# Tuning a nanobody against CheD, swap by swap

The target was the probable chemoreceptor glutamine deamidase CheD 3 from Geobacter sulfurreducens.

Target sequence: MSRIVSVGISEFKIASAPTILMTYGLGSCVGIALHDPVALTGGLAHTLLPAPVRGMDSMVKSAKFTCWAVDLMVEELIKCGCVAERLVAKLAGGATMFEPQHRTTHSGIGERNVTAAKEALERRGIPLVASDTGDDYGRSLEFNTVTGVITVRALQRPIKRM

Starting nanobody, numbered sequentially rather than by an antibody scheme: EVQLVESGGGVVQPGGSLRLSCAASGFTFSRTPMYWYRQAAGIERELIASIYIDGGTRYVDSVKGRFTISRDNSENTMYLQMNSLRAEDTGLYYCAKQSRGFVIGGGSSPDGRFVWGQGTLVTVSS

Every structure and binding outcome here was computed, and none was checked by experiment.

## 1. R113G

Swapping R113, in the nanobody's CDR3 loop, for glycine made a far poorer predicted binder. The arginine had formed a salt bridge with target E76 and lain against K79 and C80 on the same helix. Glycine, with no side chain, made no lasting contact, suggesting that arginine's charge, reach or both mattered. The starting sequence remained the working design.

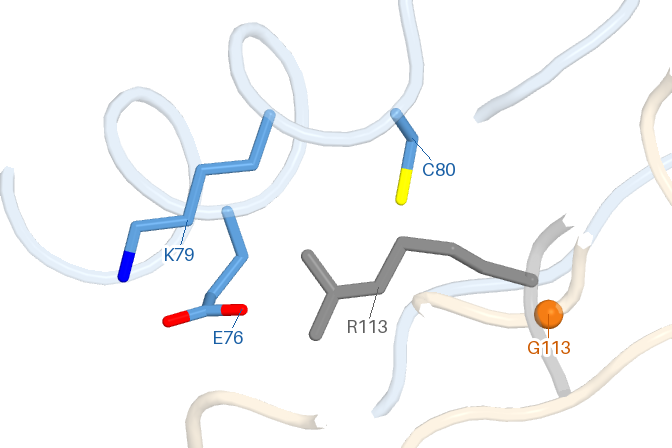
R113G beside target E76, K79 and C80, with the old side chain in gray, the new in orange and target residues in blue. Dashes in these pictures mark polar contacts in a single prediction; the text counts only contacts that most of the models share.

## 2. R100A

With R100A in CDR3, predicted binding was reduced, and the swap was dropped. Arginine had rested against P18 in a target loop, whereas alanine only grazed S16, A17 and P18. No salt bridge was involved, so the long side chain probably served as a surface for the proline ring.

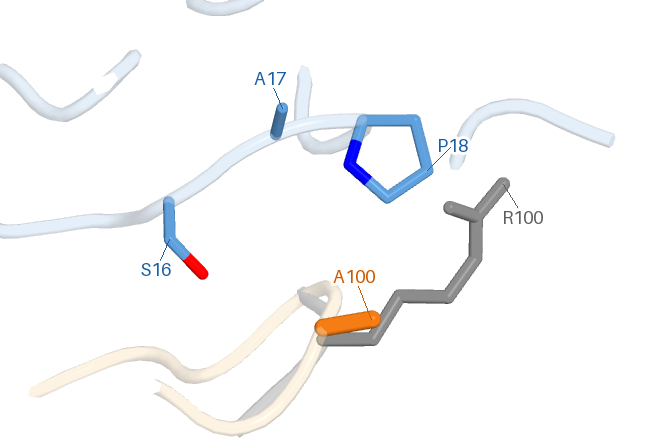
R100A near target S16, A17 and P18.

## 3. F102L

The CDR3 swap F102L scored below the working design and was discarded. The phenylalanine had nestled between target strand residues I14, A15 and S16 and the helix residue C80. Leucine preserved the backbone hydrogen bonds to S16 but lost that packing. Being hydrophobic was apparently not enough without the broad, flat ring.

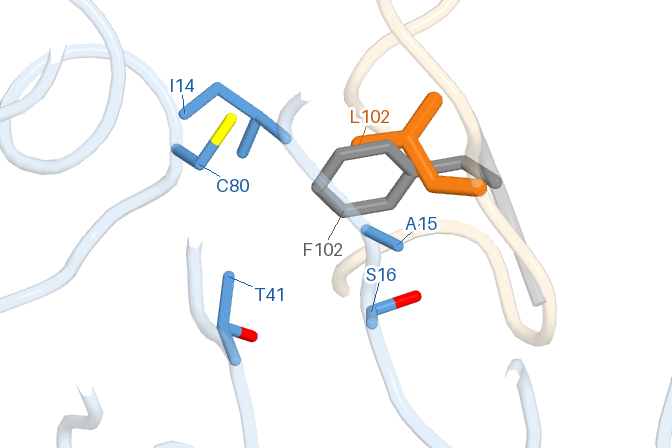
F102L among target I14, A15, S16, T41 and C80.

## 4. Y52I and I104V

Pairing Y52I in CDR2 with I104V in CDR3 left the nanobody less likely to bind, by the model. Tyrosine had covered target V38, V83 and R86 and hydrogen-bonded to the G81 backbone, while isoleucine reached only V38. Binder V104 retained the backbone bond to target I14. The lost ring seemed the likelier cause, though this step did not separate the swaps. Neither was kept.

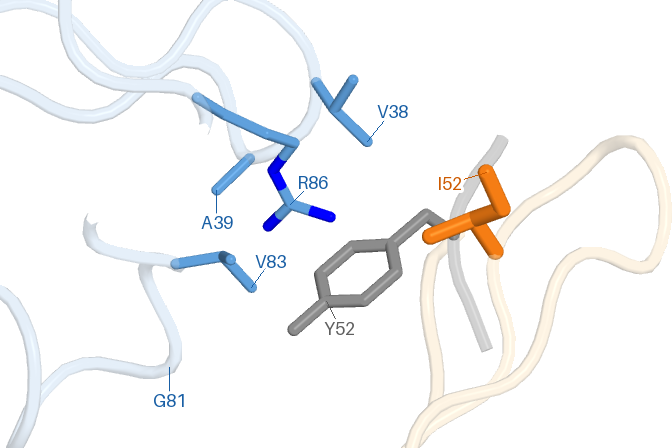
Y52I with target V38, A39, G81, V83 and R86.

## 5. I53Y and I104Y

Predicted binding was essentially unchanged by I53Y and I104Y. In CDR2, Y53 leaned on target V38, which isoleucine had hardly reached, and binder Y104 spread over target F12, I14 and E76. Meanwhile, binder G101 lost its hydrogen bond to target T19, and binder F102 lost contact with target I14. Gains and losses may have cancelled, and the working design stayed as it was.

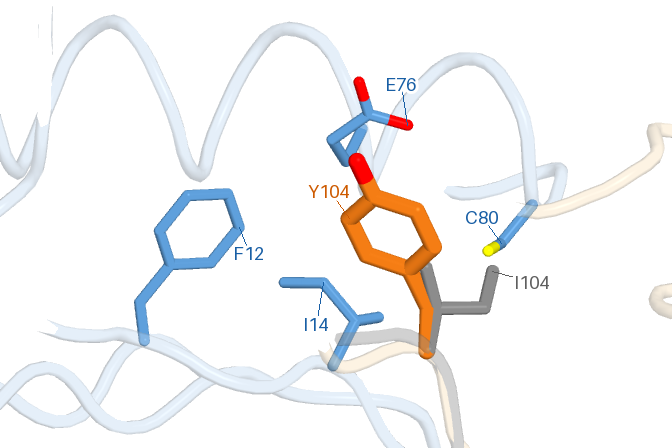
I104Y near target F12, I14, E76 and C80.

## 6. P33N and Y52F

P33N in CDR1 and Y52F together gave a better predicted binder, which became the working design. Proline had touched target A39; asparagine, with its polar amide, instead hydrogen-bonded to the V38 backbone. Binder F52 gave up tyrosine's bond to target G81 but still covered V38, V83 and R86, so the hydroxyl appeared dispensable. Binder Q98 also switched a hydrogen bond from the backbone of target C80 to that of A39. Neither swap could be credited alone.

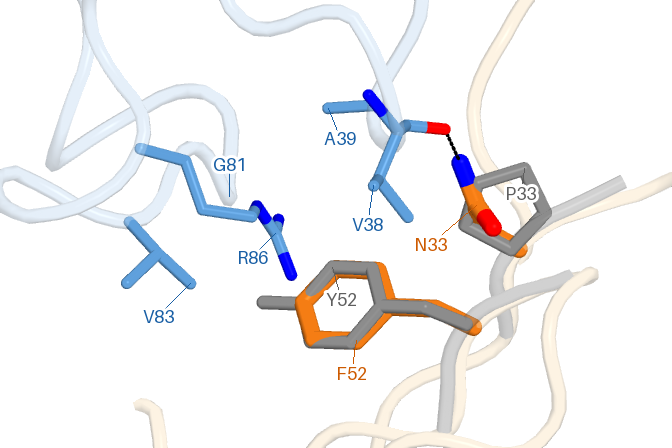
Y52F and P33N beside target V38, A39, G81, V83 and R86.

## 7. Q98K and I104V

The CDR3 pair Q98K and I104V scored below the new working design and was set aside. Lysine kept glutamine's hydrogen bond to target T41, lay along S16, and bonded to the backbone of C80 instead of A39. Valine reproduced isoleucine's contacts with target I14. Farther off, binder R58 lost its salt bridge to target E85 and sat near the positive R86, but the local contacts offered no clear explanation.

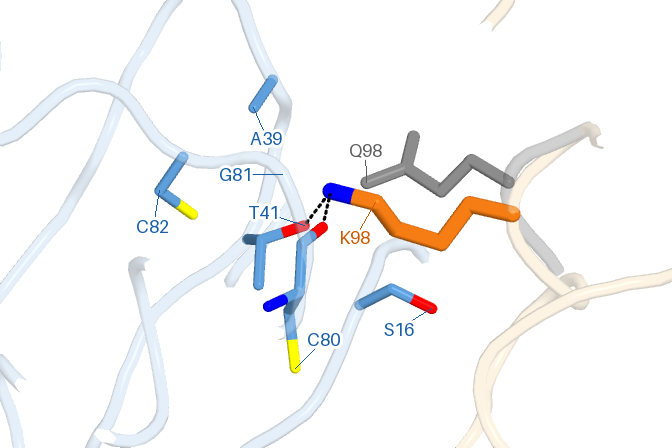
Q98K among target S16, A39, T41 and C80.

## 8. R58Y

R58Y in CDR2 reduced predicted binding, so arginine stayed. Both side chains rested against target V83, but neutral tyrosine could not form the salt bridge with E85. That loss plausibly outweighed the hydrogen bonds gained elsewhere.

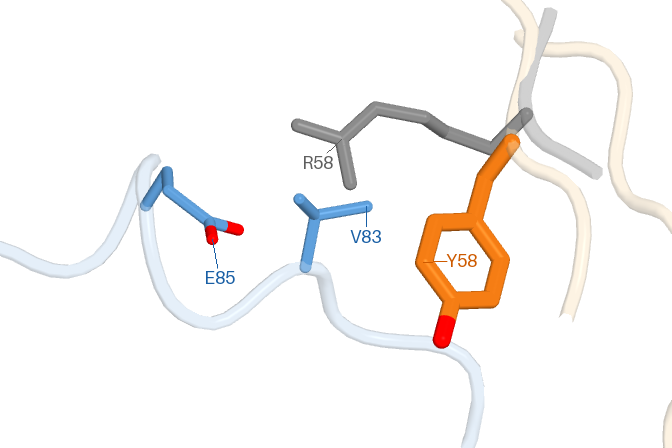
R58Y beside target V83 and E85.

## 9. Q98K, I104V, G106Y and P110I

Predicted binding improved with Q98K, I104V, G106Y and P110I, and all four CDR3 swaps entered the working design. Where glycine had only skimmed the target, Y106 laid its ring across strand residue F12 and helix residues L72 and E76. The backbone of neighboring binder G107 gained a hydrogen bond to target E76, while binder I110 merely brushed target K79.

Because the first two swaps had scored lower by themselves in step 7, the gain depended on adding G106Y, P110I or both. The contacts pointed toward the tyrosine.

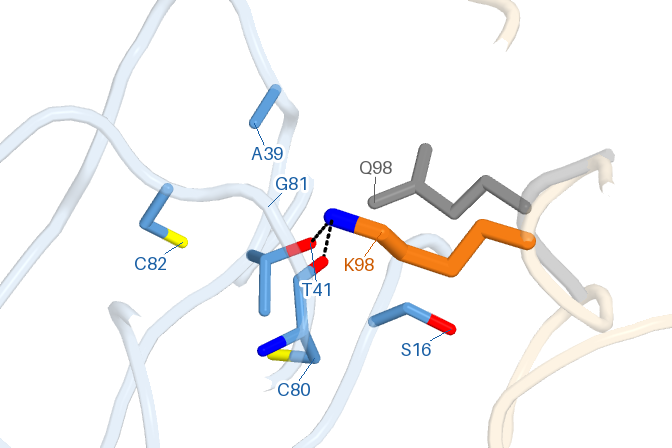
Q98K with target S16, A39, T41, C80, G81 and C82.

## 10. K98P, S99R, V104I and Y106S

Combining K98P, S99R, V104I and Y106S made the nanobody far less likely to bind, by the model, and the set was rejected. Proline lost lysine's hold on target S16, T41 and C80. The small S106 reached target F12 but not L72 or E76, and binder G107 lost its bond to E76. Binder R99 and I104 maintained their backbone bonds, leaving positions 98 and 106 as the main suspects.

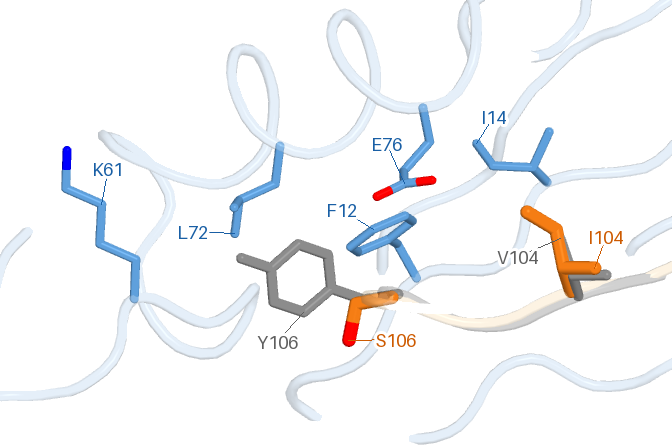
V104I and Y106S near target F12, I14, K61, L72 and E76.

## 11. K98L and F102W

K98L with F102W produced a poorer predicted binder, and neither was carried forward. Tryptophan retained phenylalanine's contacts and extended to target T41 and C80. Leucine still touched target S16, but its nonpolar side chain could not hydrogen-bond to T41 or the C80 backbone. Those bonds may have been worth more than the added packing, although a cost from the bulkier ring could not be excluded.

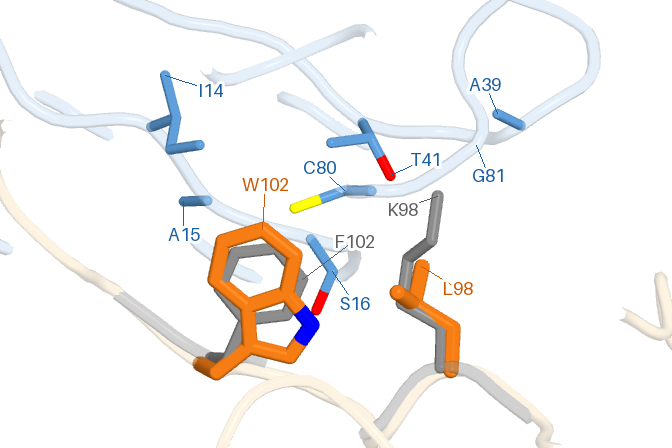
F102W and K98L among target I14, S16, T41 and C80.

## 12. V104R

On its own, V104R scored below the working design, so valine remained. The backbone bond to target I14 survived, as it had with every residue tried here, and arginine added no contact of its own. Binder R58 came near the like-charged target R86, but the contacts left the decline largely unexplained.

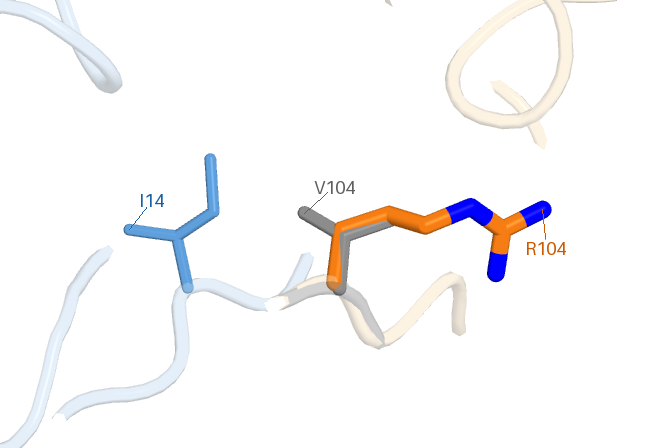
V104R next to target I14.

## 13. S99R

S99R slightly improved predicted binding and joined the working design. Arginine, like serine, hydrogen-bonded to target S16 through its backbone, and no contact change accounted for the small gain. The result did suggest that this swap had not driven the large drop in step 10.

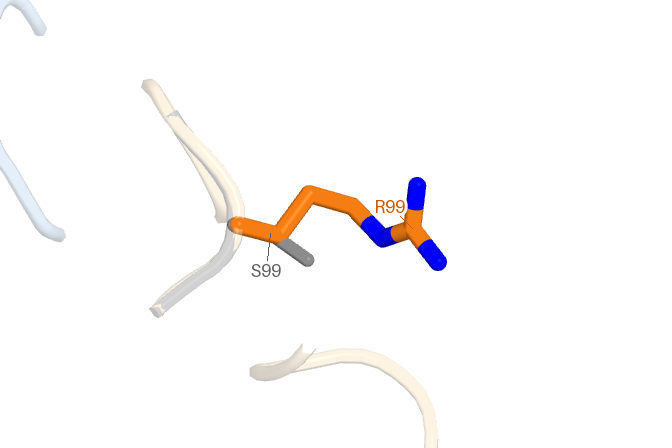
S99R, with no target residue close enough to be drawn.

## 14. G101T

The nanobody became a far poorer predicted binder with G101T in CDR3, and glycine was retained. Its backbone had hydrogen-bonded to target S16, A17 and T19. Threonine lost those bonds, touching P18 and bonding to R3 instead, and the adjacent binder residues R100 and F102 lost contacts too. Glycine can adopt backbone shapes that a branched residue resists, which probably let this loop fit so closely.

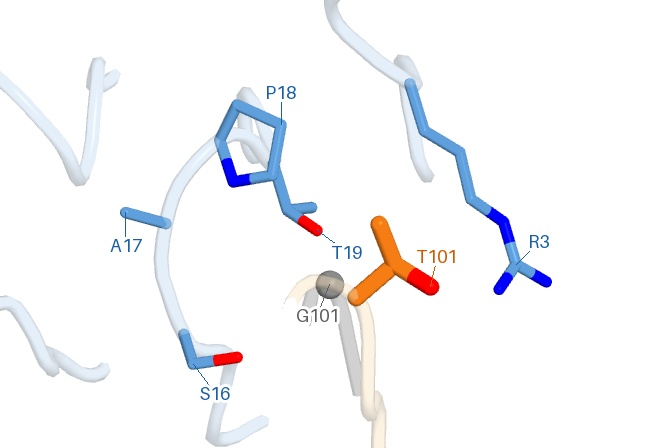
G101T beside target R3, S16, A17, P18 and T19.

## 15. Y35N

Predicted binding fell with Y35N in CDR1, so the swap was left out. Tyrosine had lain against target G81, which the shorter asparagine scarcely reached. Glycine leaves its backbone exposed, likely a good resting place for an aromatic ring. New contacts from binder R58 to target I78, G81 and C82 did not make up the difference.

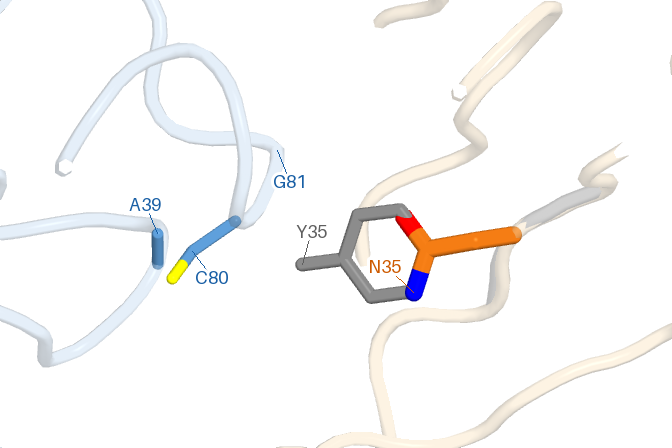
Y35N near target A39, C80 and G81.

## 16. F52T, D54N, F102Y and R113H

The combination of F52T, D54N, F102Y and R113H scored far below the working design and was not adopted. The model could not place this nanobody reliably on the target, so its contacts were unknown. Binder F52, F102 and R113 had all been well engaged, unlike D54, and earlier steps suggested those positions were sensitive. Still, no single swap could be blamed.

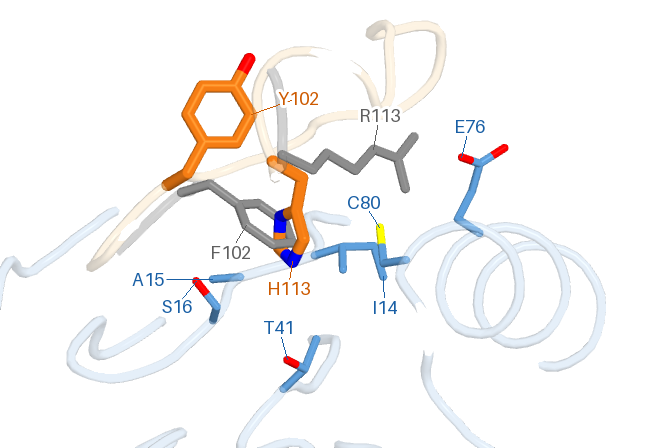
F102Y and R113H with target I14, A15, S16, T41, E76 and C80.

## What this target wants from a binder

The best design was the one from step 13, carrying P33N, Y52F, Q98K, S99R, I104V, G106Y and P110I. It was a far better predicted binder than the start, with a confidently modelled interface.

Final sequence: EVQLVESGGGVVQPGGSLRLSCAASGFTFSRTNMYWYRQAAGIERELIASIFIDGGTRYVDSVKGRFTISRDNSENTMYLQMNSLRAEDTGLYYCAKKRRGFVVGYGSSIDGRFVWGQGTLVTVSS

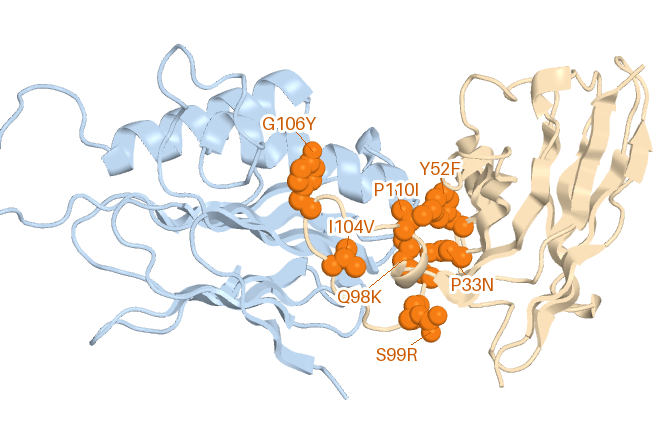
The final complex, with the target in pale blue, the binder in pale orange and side chains that differ from the start as orange spheres.

The predictions favored a CDR3 whose backbone hydrogen-bonded along the target from I14 to T19, with glycine at binder position 101 and phenylalanine at 102. Around that core, they favored arginine at 100 against target P18, a hydrogen-bond donor at 98 for target T41, and arginine at 113 to pair with target E76. Tyrosine at 106, spanning target F12, L72 and E76, looked valuable, though it was never tested alone.

Outside CDR3, the preferred design had aromatic rings at binder positions 35 and 52, the first over target G81 and the second over V38, V83 and R86. Asparagine at 33 reached the target's V38 backbone. Arginine beat tyrosine at 58, although its salt bridge was absent from the final model.

The predictions argued against shrinking the side chains at binder positions 35, 100, 102 or 113, putting threonine at 101 or arginine at 104, and, less certainly, removing the ring at 52 or the polar tip at 98.